# Redesigning a minibinder for ChpC

The target is the chemosensory pili system protein ChpC, from Pseudomonadota.

Target sequence: MAELPREIRGVMVPITEGRVLLPNATVAEVISYTRPESIPNAPAWLLGRLPWRGWRLPLFSFPMLTGQLADESRTNARVAVLKALGGNASMPFLALLAQGFPRLTTITQELLIPTSDEHPHAPGVRAEVLVRDDRAIIPDLDAIEGMVARALAA

Starting binder: SESESETEEEEERNKKEMQKQFQEYAKKHPKKAKKIEKERSPNSLLLLGPEDDEQGVRAFDKFIRRVLGEDQ

Backbone model:
């Protein structure tokens, strides 16, 4: 009973037609979008590589990755640079296309409500929720890191 | 027609709130914050200070697992 904290800090990152909810610790920097270098034969959701602090980050669109959209706009987009904490030394960071600045969110148990009776989740989706009254998706970051790594190896 | 100006205003509020988070981090960890500022990207719009990466992610994961019933 006493192990569960009463609240946690999360970050809501805007995407097309919604938001993703990430742990506060995951986002390192928000930068303006620039056109990434193409990756040959990459799936559509893997938009390319972009330079950041001496790295060449894989940039992905979450709604394209999950199959929610065929294309996500890059006009006036941002990039949220995420820490990839899954233990792949070749990919310590990855980049998420964002439609705005992240919002800091404090989440209590009462404010976090699952919104789907039926599963399966799409690949890369851990949960679909309301946070207060805002629809959000909690991504499966370990799965996404695996999907990106596999796409880069192909 | 007014939705775009509301969106810009909301983004500015979100940016200011997240900048405040970095400033609070910098007060607690001045040497780490100085290193982060030194490494800032040329096209940076916002820096976020890390909490303890592993502890923060574990706490988030544990909270989500318990609240949403993901206990296997």
């Amino acid at each position: 009973m006493a192990e569960l904290p009463r609240e946690i800090r999360g970050v809501m990152v805007p995407i097309t037609e919604g938001r993703v909810l990430l742990p506060n610790a995951t986002v390192a920097e928000v930068i303006s979008y620039t056109r990434p270098e193409s990756i040959p034969n990459a799936p559509a959701w893997l938009l390319g590589r972009l330079p950041w602090r001496g790295w060449r980050l894989p940039l992905f669109s979450f709604p394209m990755l999950t199959g929610q959209l065929a294309d996500e706009s890059r006009t006036n987009a941002r990039v949220a640079v995420l820490k990839a904490l899954g233990g792949n030394a070749s990919m310590p960071f990855l980049a998420l296309l964002a439609q705005g600045f992240p919002r800091l969110t404090t989440i209590t148990q009462e404010l976090l409500i699952p919104t789907s009776d039926e599963h399966p989740h799409a690949p890369g989706v851990r949960a679909e929720v309301l946070v207060r009254d805002d629809r959000a998706i909690i991504p499966d970051l370990d799965a996404i890191e695996g999907m990106v790594a596999r796409a880069l190896a192909a | 027609s007014e939705s775009e100006s509301e969106t810009e205003e909301e983004e500015e509020r979100n940016k200011k709130e997240m900048q405040k988070q970095f400033q609070e981090y910098a007060k607690k960890h001045p040497k780490k914050a100085k290193k982060i500022e030194k490494e800032r990207s040329p096209n940076s719009l916002l820096l976020l200070g890390p909490e303890d990466d592993e502890q923060g992610v574990r706490a988030f994961d544990k909270f989500i697992r318990r609240v949403l019933g993901e206990d296997q």

Every structure here is modelled, and every statement about binding is a prediction drawn from those models, not a measurement.

## Trial 1

What do E39D, L45I, F60Y and E70D do to the starting binder, our first reference? Predicted affinity is lower, so the changes are dropped. In the binder's second helix, the shorter Asp39 loses the salt bridge and backbone hydrogen bond that Glu39 makes with target Arg53. Binder Tyr60 adds a hydrogen bond to the backbone of target Leu21, apparently without making up the difference.

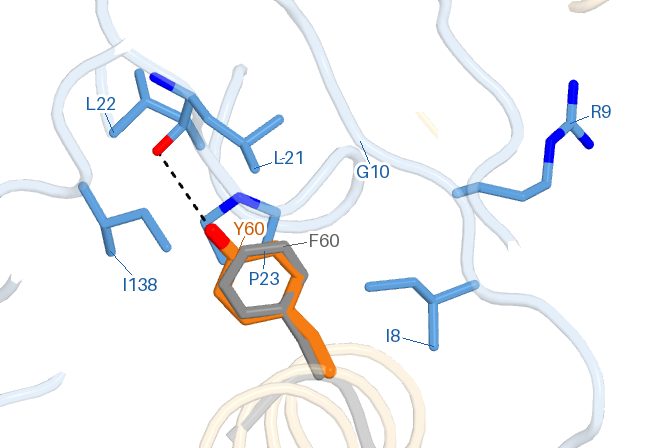
F60Y beside target Ile8, Leu21, Leu22 and Pro23, with the old side chain gray, the new one orange and target residues blue. Throughout, dashed lines are the polar contacts of just the one model drawn; the description keeps to bonds found in a majority of the models.

## Trial 2

How does the binder take to two tyrosines, N43Y and I64Y? It comes out behind in the prediction. In its central loop, Tyr43 keeps the backbone pairing with target Ser32 but lacks asparagine's additional hydrogen bond. In its third helix, Tyr64 hydrogen-bonds to target Arg126, while binder Leu68 leaves target Leu112, perhaps displaced by the ring.

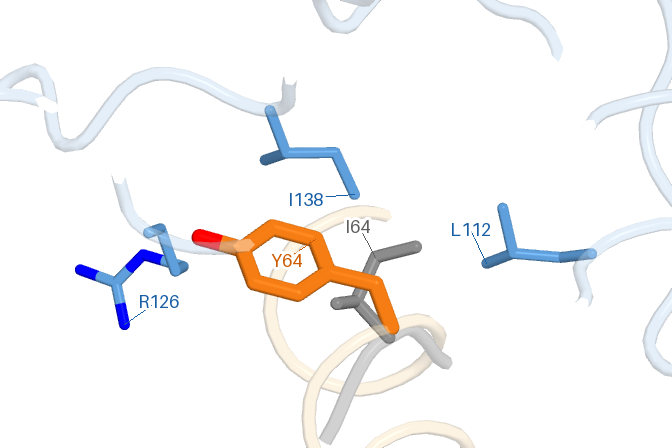
I64Y with target Leu112, Arg126 and Ile138.

## Trial 3

What follows from K15I, E17Y and M18R in the first helix, plus E70Q in the tail? The design is predicted to bind more weakly. Binder Met18 rests on the target's hydrophobic Val11 and Leu104, a patch that charged arginine abandons for a hydrogen bond to target Asn24. Neutral Gln70 also gives up the binder tail's salt bridge to target Arg126. Either loss could matter.

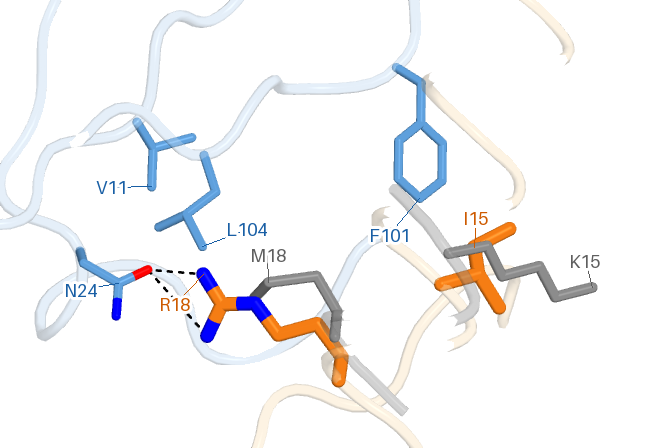
M18R and K15I near target Val11, Asn24, Phe101 and Leu104, with the old binder laid onto the new pose.

## Trial 4

What if M18L accompanies three loop changes, S41G, L47K and P50L? The reference stays ahead in the prediction. Binder Leu18 touches target Phe101 instead of Val11 and Leu104. Binder positions 41 and 47 both lose hold of target Glu29, and the new lysine forms no steady salt bridge despite its complementary charge. Glycine may also loosen the loop.

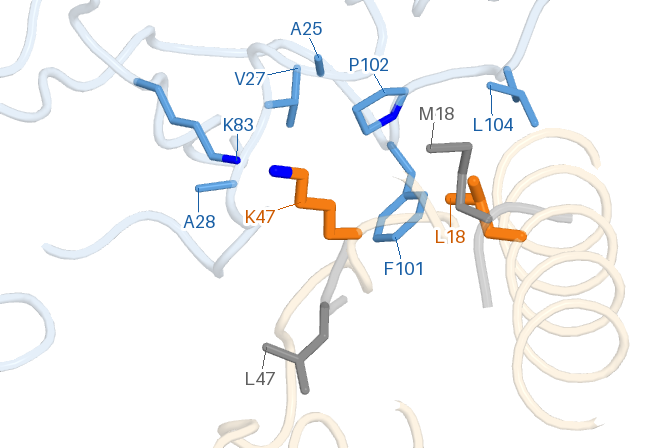
M18L and L47K with target Val27, Ala28, Phe101 and Leu104.

## Trial 5

Where do N43L, K62H, F63Q and I64Y leave the design? Far behind in the prediction, with no reliable placement on the target. In the reference, binder Phe63 nestles among target residues including Pro5, Ile8, Ile107 and Leu112. Polar glutamine plausibly removes a hydrophobic anchor, though the new contacts cannot be read and the other changes may contribute.

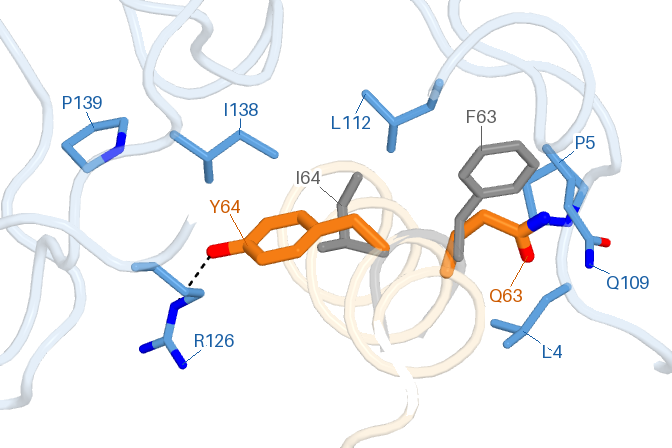
F63Q and I64Y with target Pro5, Gln109, Leu112, Arg126 and Ile138.

## Trial 6

What happens when one loop leucine shrinks and another grows, through L45V and L48W? Predicted affinity is higher, and this design becomes the reference. Binder Trp48 keeps the backbone pairing with target Ala28 and trades leucine's contact with target Val27 for Trp52, Arg53, Lys83 and Phe93. A broad indole suits such aromatic rings and long side chains.

Binder Val45 stays paired with target Val30 but no longer reaches Ile31, Ser32 or Arg78. The tryptophan therefore looks the likelier contributor, though neither change is tested alone.

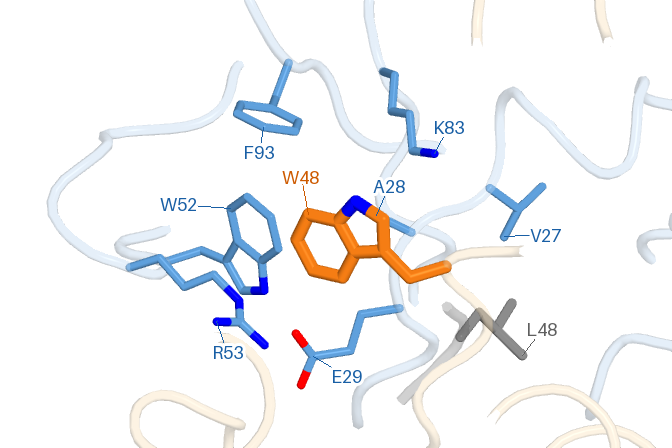
L48W among target Trp52, Arg53, Lys83 and Phe93, with the old binder laid onto the new pose.

## Trial 7

How do K15R, I36L, W48L and D53A compare with this new reference? They come out behind in the prediction. Binder Leu48 retreats to target Val27 and Ala28, leaving the aromatic patch that tryptophan covers. The binder also loses a backbone hydrogen bond from position 36 to target Arg53 and a salt bridge from position 53 to target Lys83, so the cost may be shared.

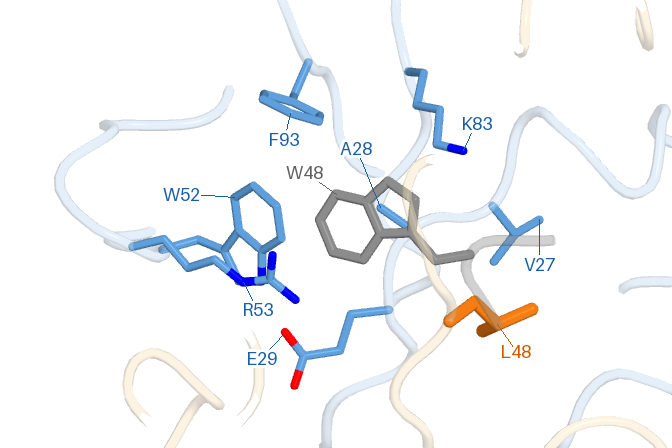
W48L with target Val27, Ala28, Trp52 and Phe93.

## Trial 8

What about a smaller ring, W48H, alongside K15R, E39K and E70L? Binding is predicted to be weaker. Binder His48 lies against target Ala25, without tryptophan's aromatic packing or backbone pairing. The charges also look less favorable: binder Arg15 sits near the target's positive Arg78, and binder Leu70 cannot keep the salt bridge to target Arg126.

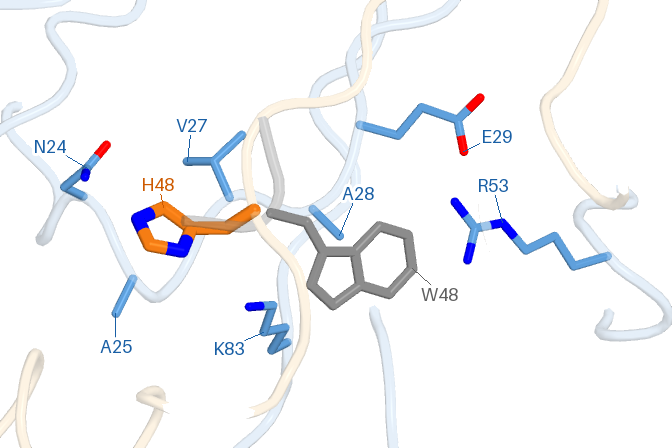
W48H with target Ala25, Ala28, Arg53 and Lys83.

## Trial 9

What does a more hydrophobic surface bring, with K15F, P50F, E51L and D61F? Much lower predicted affinity. In the binder's third helix, Phe61 touches target Pro23, Arg126 and Leu141 but sacrifices aspartate's salt bridge to that arginine. Binder Phe50 finds no steady partner, and binder Met18 slips off target Phe101, Pro102 and Arg103. The added packing seems a poor exchange for these losses.

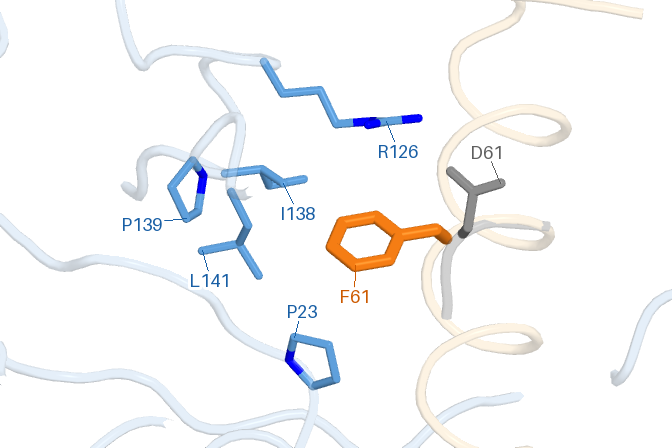
D61F beside target Pro23, Arg126 and Leu141.

## Trial 10

Suppose V45L restores the original leucine while I36A trims the second helix: which way does the prediction move? Toward weaker binding. Binder Leu45 regains target Ile31, Ser32 and Arg78, but binder Ala36 loses the backbone hydrogen bond to target Arg53. A larger side chain at position 36 may help seat that helix.

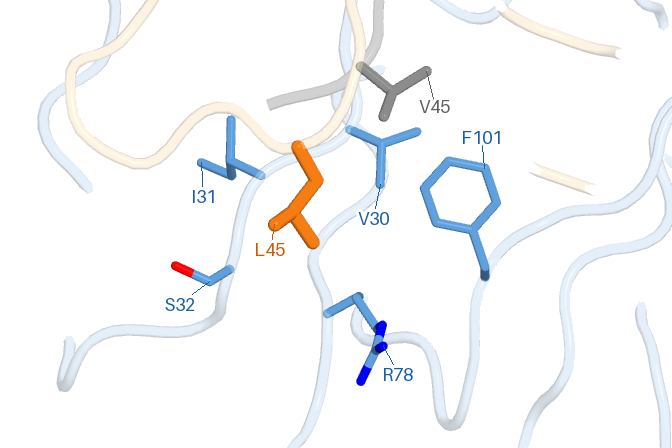
V45L near target Val30, Ile31, Ser32 and Arg78, with the old binder laid onto the new pose.

## Trial 11

What comes of pairing K15R with L47A? The design is predicted to bind far more weakly. In the current reference, binder Leu47 lies against target Val27 and pairs with the backbone of Ala28; alanine here does neither. Binder Arg15 still touches target Phe101, while binder Ile36 loses its bond to target Arg53. Since alanine can make the same backbone bonds as leucine, a shifted loop is a plausible explanation.

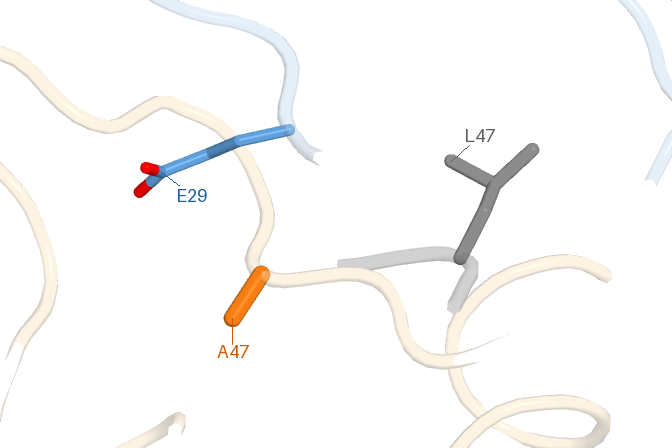
L47A near target Glu29, with the old binder laid onto the new pose.

## Trial 12

How does the binder respond to V45P in the loop and D53L, I64V and V67N in the third helix? It falls far behind in the prediction. Proline has no backbone amide hydrogen, which probably explains why binder position 45 stops pairing with target Val30. Binder Leu53 touches target Ala25, Thr26 and Lys83 but forfeits the salt bridge, and the binder's polar Asn67 lets go of target Leu112.

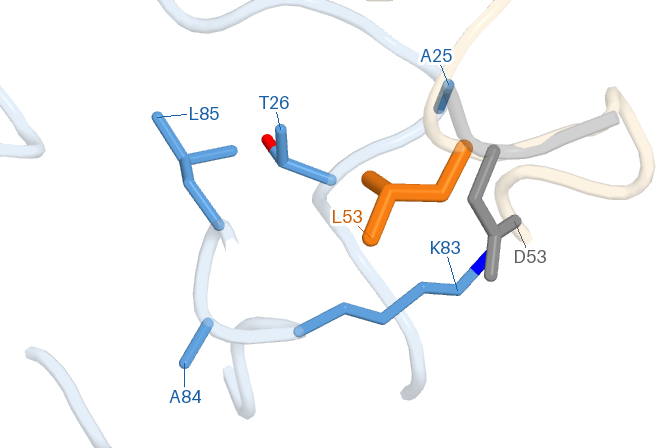
D53L with target Ala25, Thr26, Lys83 and Leu85.

## Trial 13

What would you expect from E6Q, I36L, S41P and D53A? This design comes out ahead in the prediction, and all four changes enter the reference. Near the binder's N-terminus, Gln6 meets target Gly100 and hydrogen-bonds to the backbone of Phe101, whereas glutamate has no steady partner. Binder Leu36 keeps the bond to target Arg53, and binder Pro41 stays against target Ile31.

Binder Ala53 fits beside target Ala25 and Leu85, so the salt bridge to target Lys83 appears dispensable here. I36L and D53A also feature in trial 7, a reminder that a group's result is no verdict on each member.

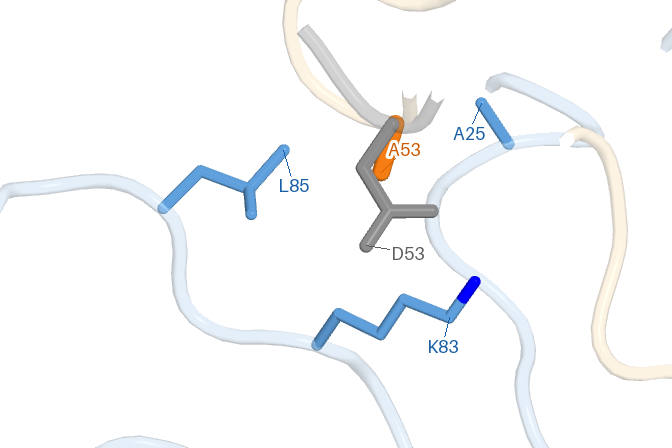
D53A beside target Ala25, Lys83 and Leu85.

## Trial 14

Where do Q6L, N14E, L46D and V67Y take us? Predicted affinity drops sharply. Binder Leu6 cannot reproduce glutamine's hydrogen bond to target Phe101. Binder Glu14 and Asp46 both bring negative charge against that same hydrophobic ring, where shedding water is probably costly. New hydrogen bonds from binder Tyr67 to the target backbone at Gln109 and Leu112 do not rescue the set.

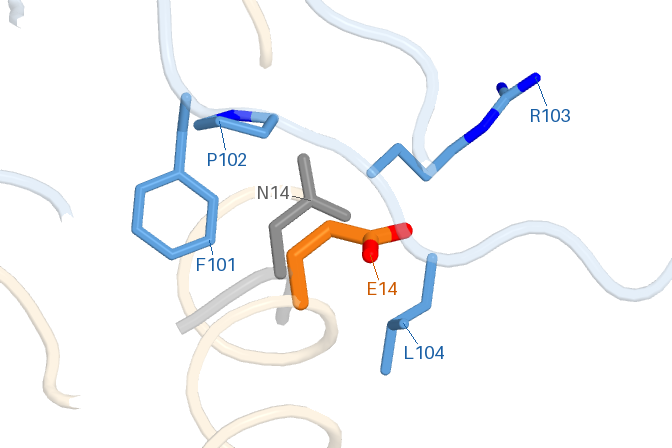
N14E with target Phe101, Pro102, Arg103 and Leu104.

## Trial 15

And M18F, E39K, L46I and L47A together? The design is predicted to bind more tightly and becomes the reference. Binder Phe18 keeps methionine's contacts with target Phe101, Pro102 and Arg103, and exchanges Val30 for Val11 and Leu104, suggesting that a rigid ring fills this patch well. Binder Lys39 gains a backbone hydrogen bond to target Arg53, while binder Ile46 only grazes the surface.

Unlike in trial 11, binder Ala47 retains both target Val27 and the pairing with Ala28. Alanine's effect there seems to depend on its neighbors.

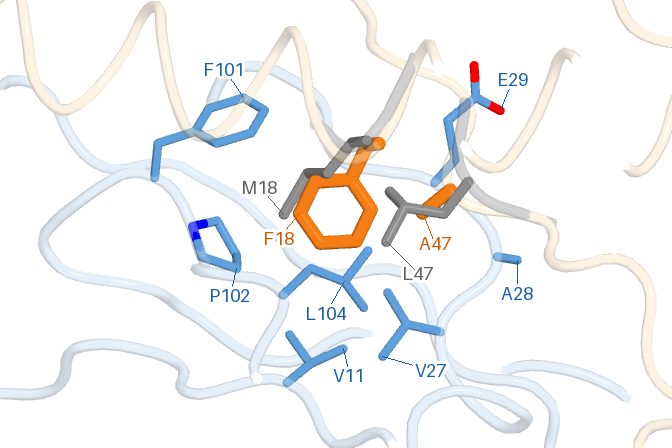
M18F and L47A with target Val11, Val27, Ala28, Phe101 and Leu104.

## Trial 16

What is the effect of N14L, E17K, E54Q and F60Y? Predicted binding is much weaker. Binder Leu14 lacks asparagine's hydrogen bond to the backbone of target Phe101, binder Lys17 leaves target Leu104, and binder Ala47 detaches from target Val27 and Ala28. Binder position 54 remains peripheral. Binder Tyr60 again bonds to target Leu21 in a losing design, but its contacts reveal no fault of its own.

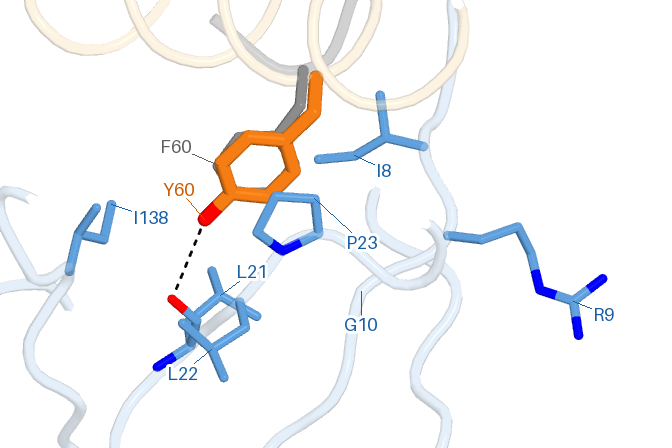
F60Y among target Ile8, Leu21, Leu22 and Pro23.

## Trial 17

What if L36I, I46L, A47L and W48L put back four starting residues? The result lands far behind the reference in the prediction. Binder Leu48 keeps the backbone pairing with target Ala28 but loses Lys83 and Phe93. The loop rearranges, with binder Leu46 pairing with target Val30 and binder Leu47 moving to target Glu29. These contacts apparently cannot replace those given up.

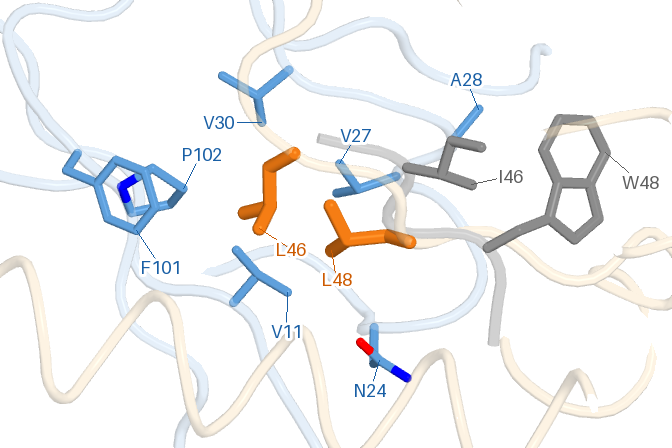
W48L and I46L with target Val27, Ala28, Val30 and Phe101.

## What ChpC wants from a binder

The best design is the one from trial 15, which has a confidently modelled interface and far higher predicted affinity than the start. It carries E6Q, M18F, I36L, E39K, S41P, L45V, L46I, L47A, L48W and D53A.

Final binder: SESESQTEEEEERNKKEFQKQFQEYAKKHPKKAKKLEKKRPPNSVIAWGPEDAEQGVRAFDKFIRRVLGEDQ

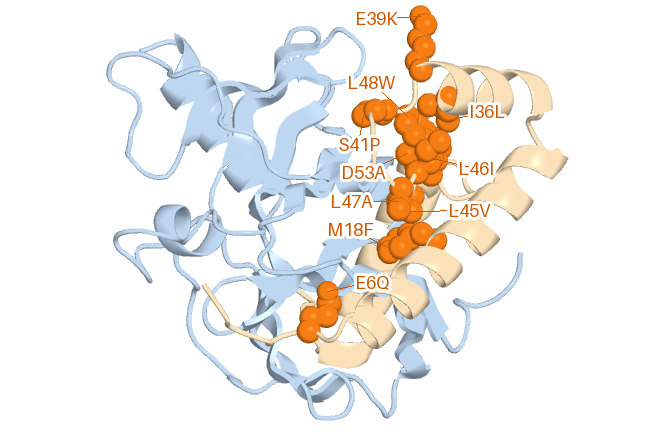
The final complex, with the target pale blue, the binder pale orange and side chains that differ from the start as orange spheres.

Because the changes come in groups, each preference is an inference. In the binder's central loop, the predictions favor backbone pairing with target Ala28 and Val30, together with tryptophan at position 48 reaching target Lys83 and Phe93. Every trial that removes this tryptophan falls behind.

Around target Phe101, they favor an aromatic ring at binder position 18 and neutral amides at 6 and 14 that bond to the target backbone. Leucine or isoleucine at binder position 36 suits the backbone contact with target Arg53.

Along the binder's third helix, the favored designs keep Phe60 and Phe63 against the hydrophobic surface around target Ile8, with aliphatic side chains at 57, 64, 67 and 68. Binder Asp61 and Glu70 supply negative charge for target Arg126.

The predictions argue against proline at binder position 45, a polar residue at 63, added charge at 14, 18 or 46, and loss of the acids facing target Arg126.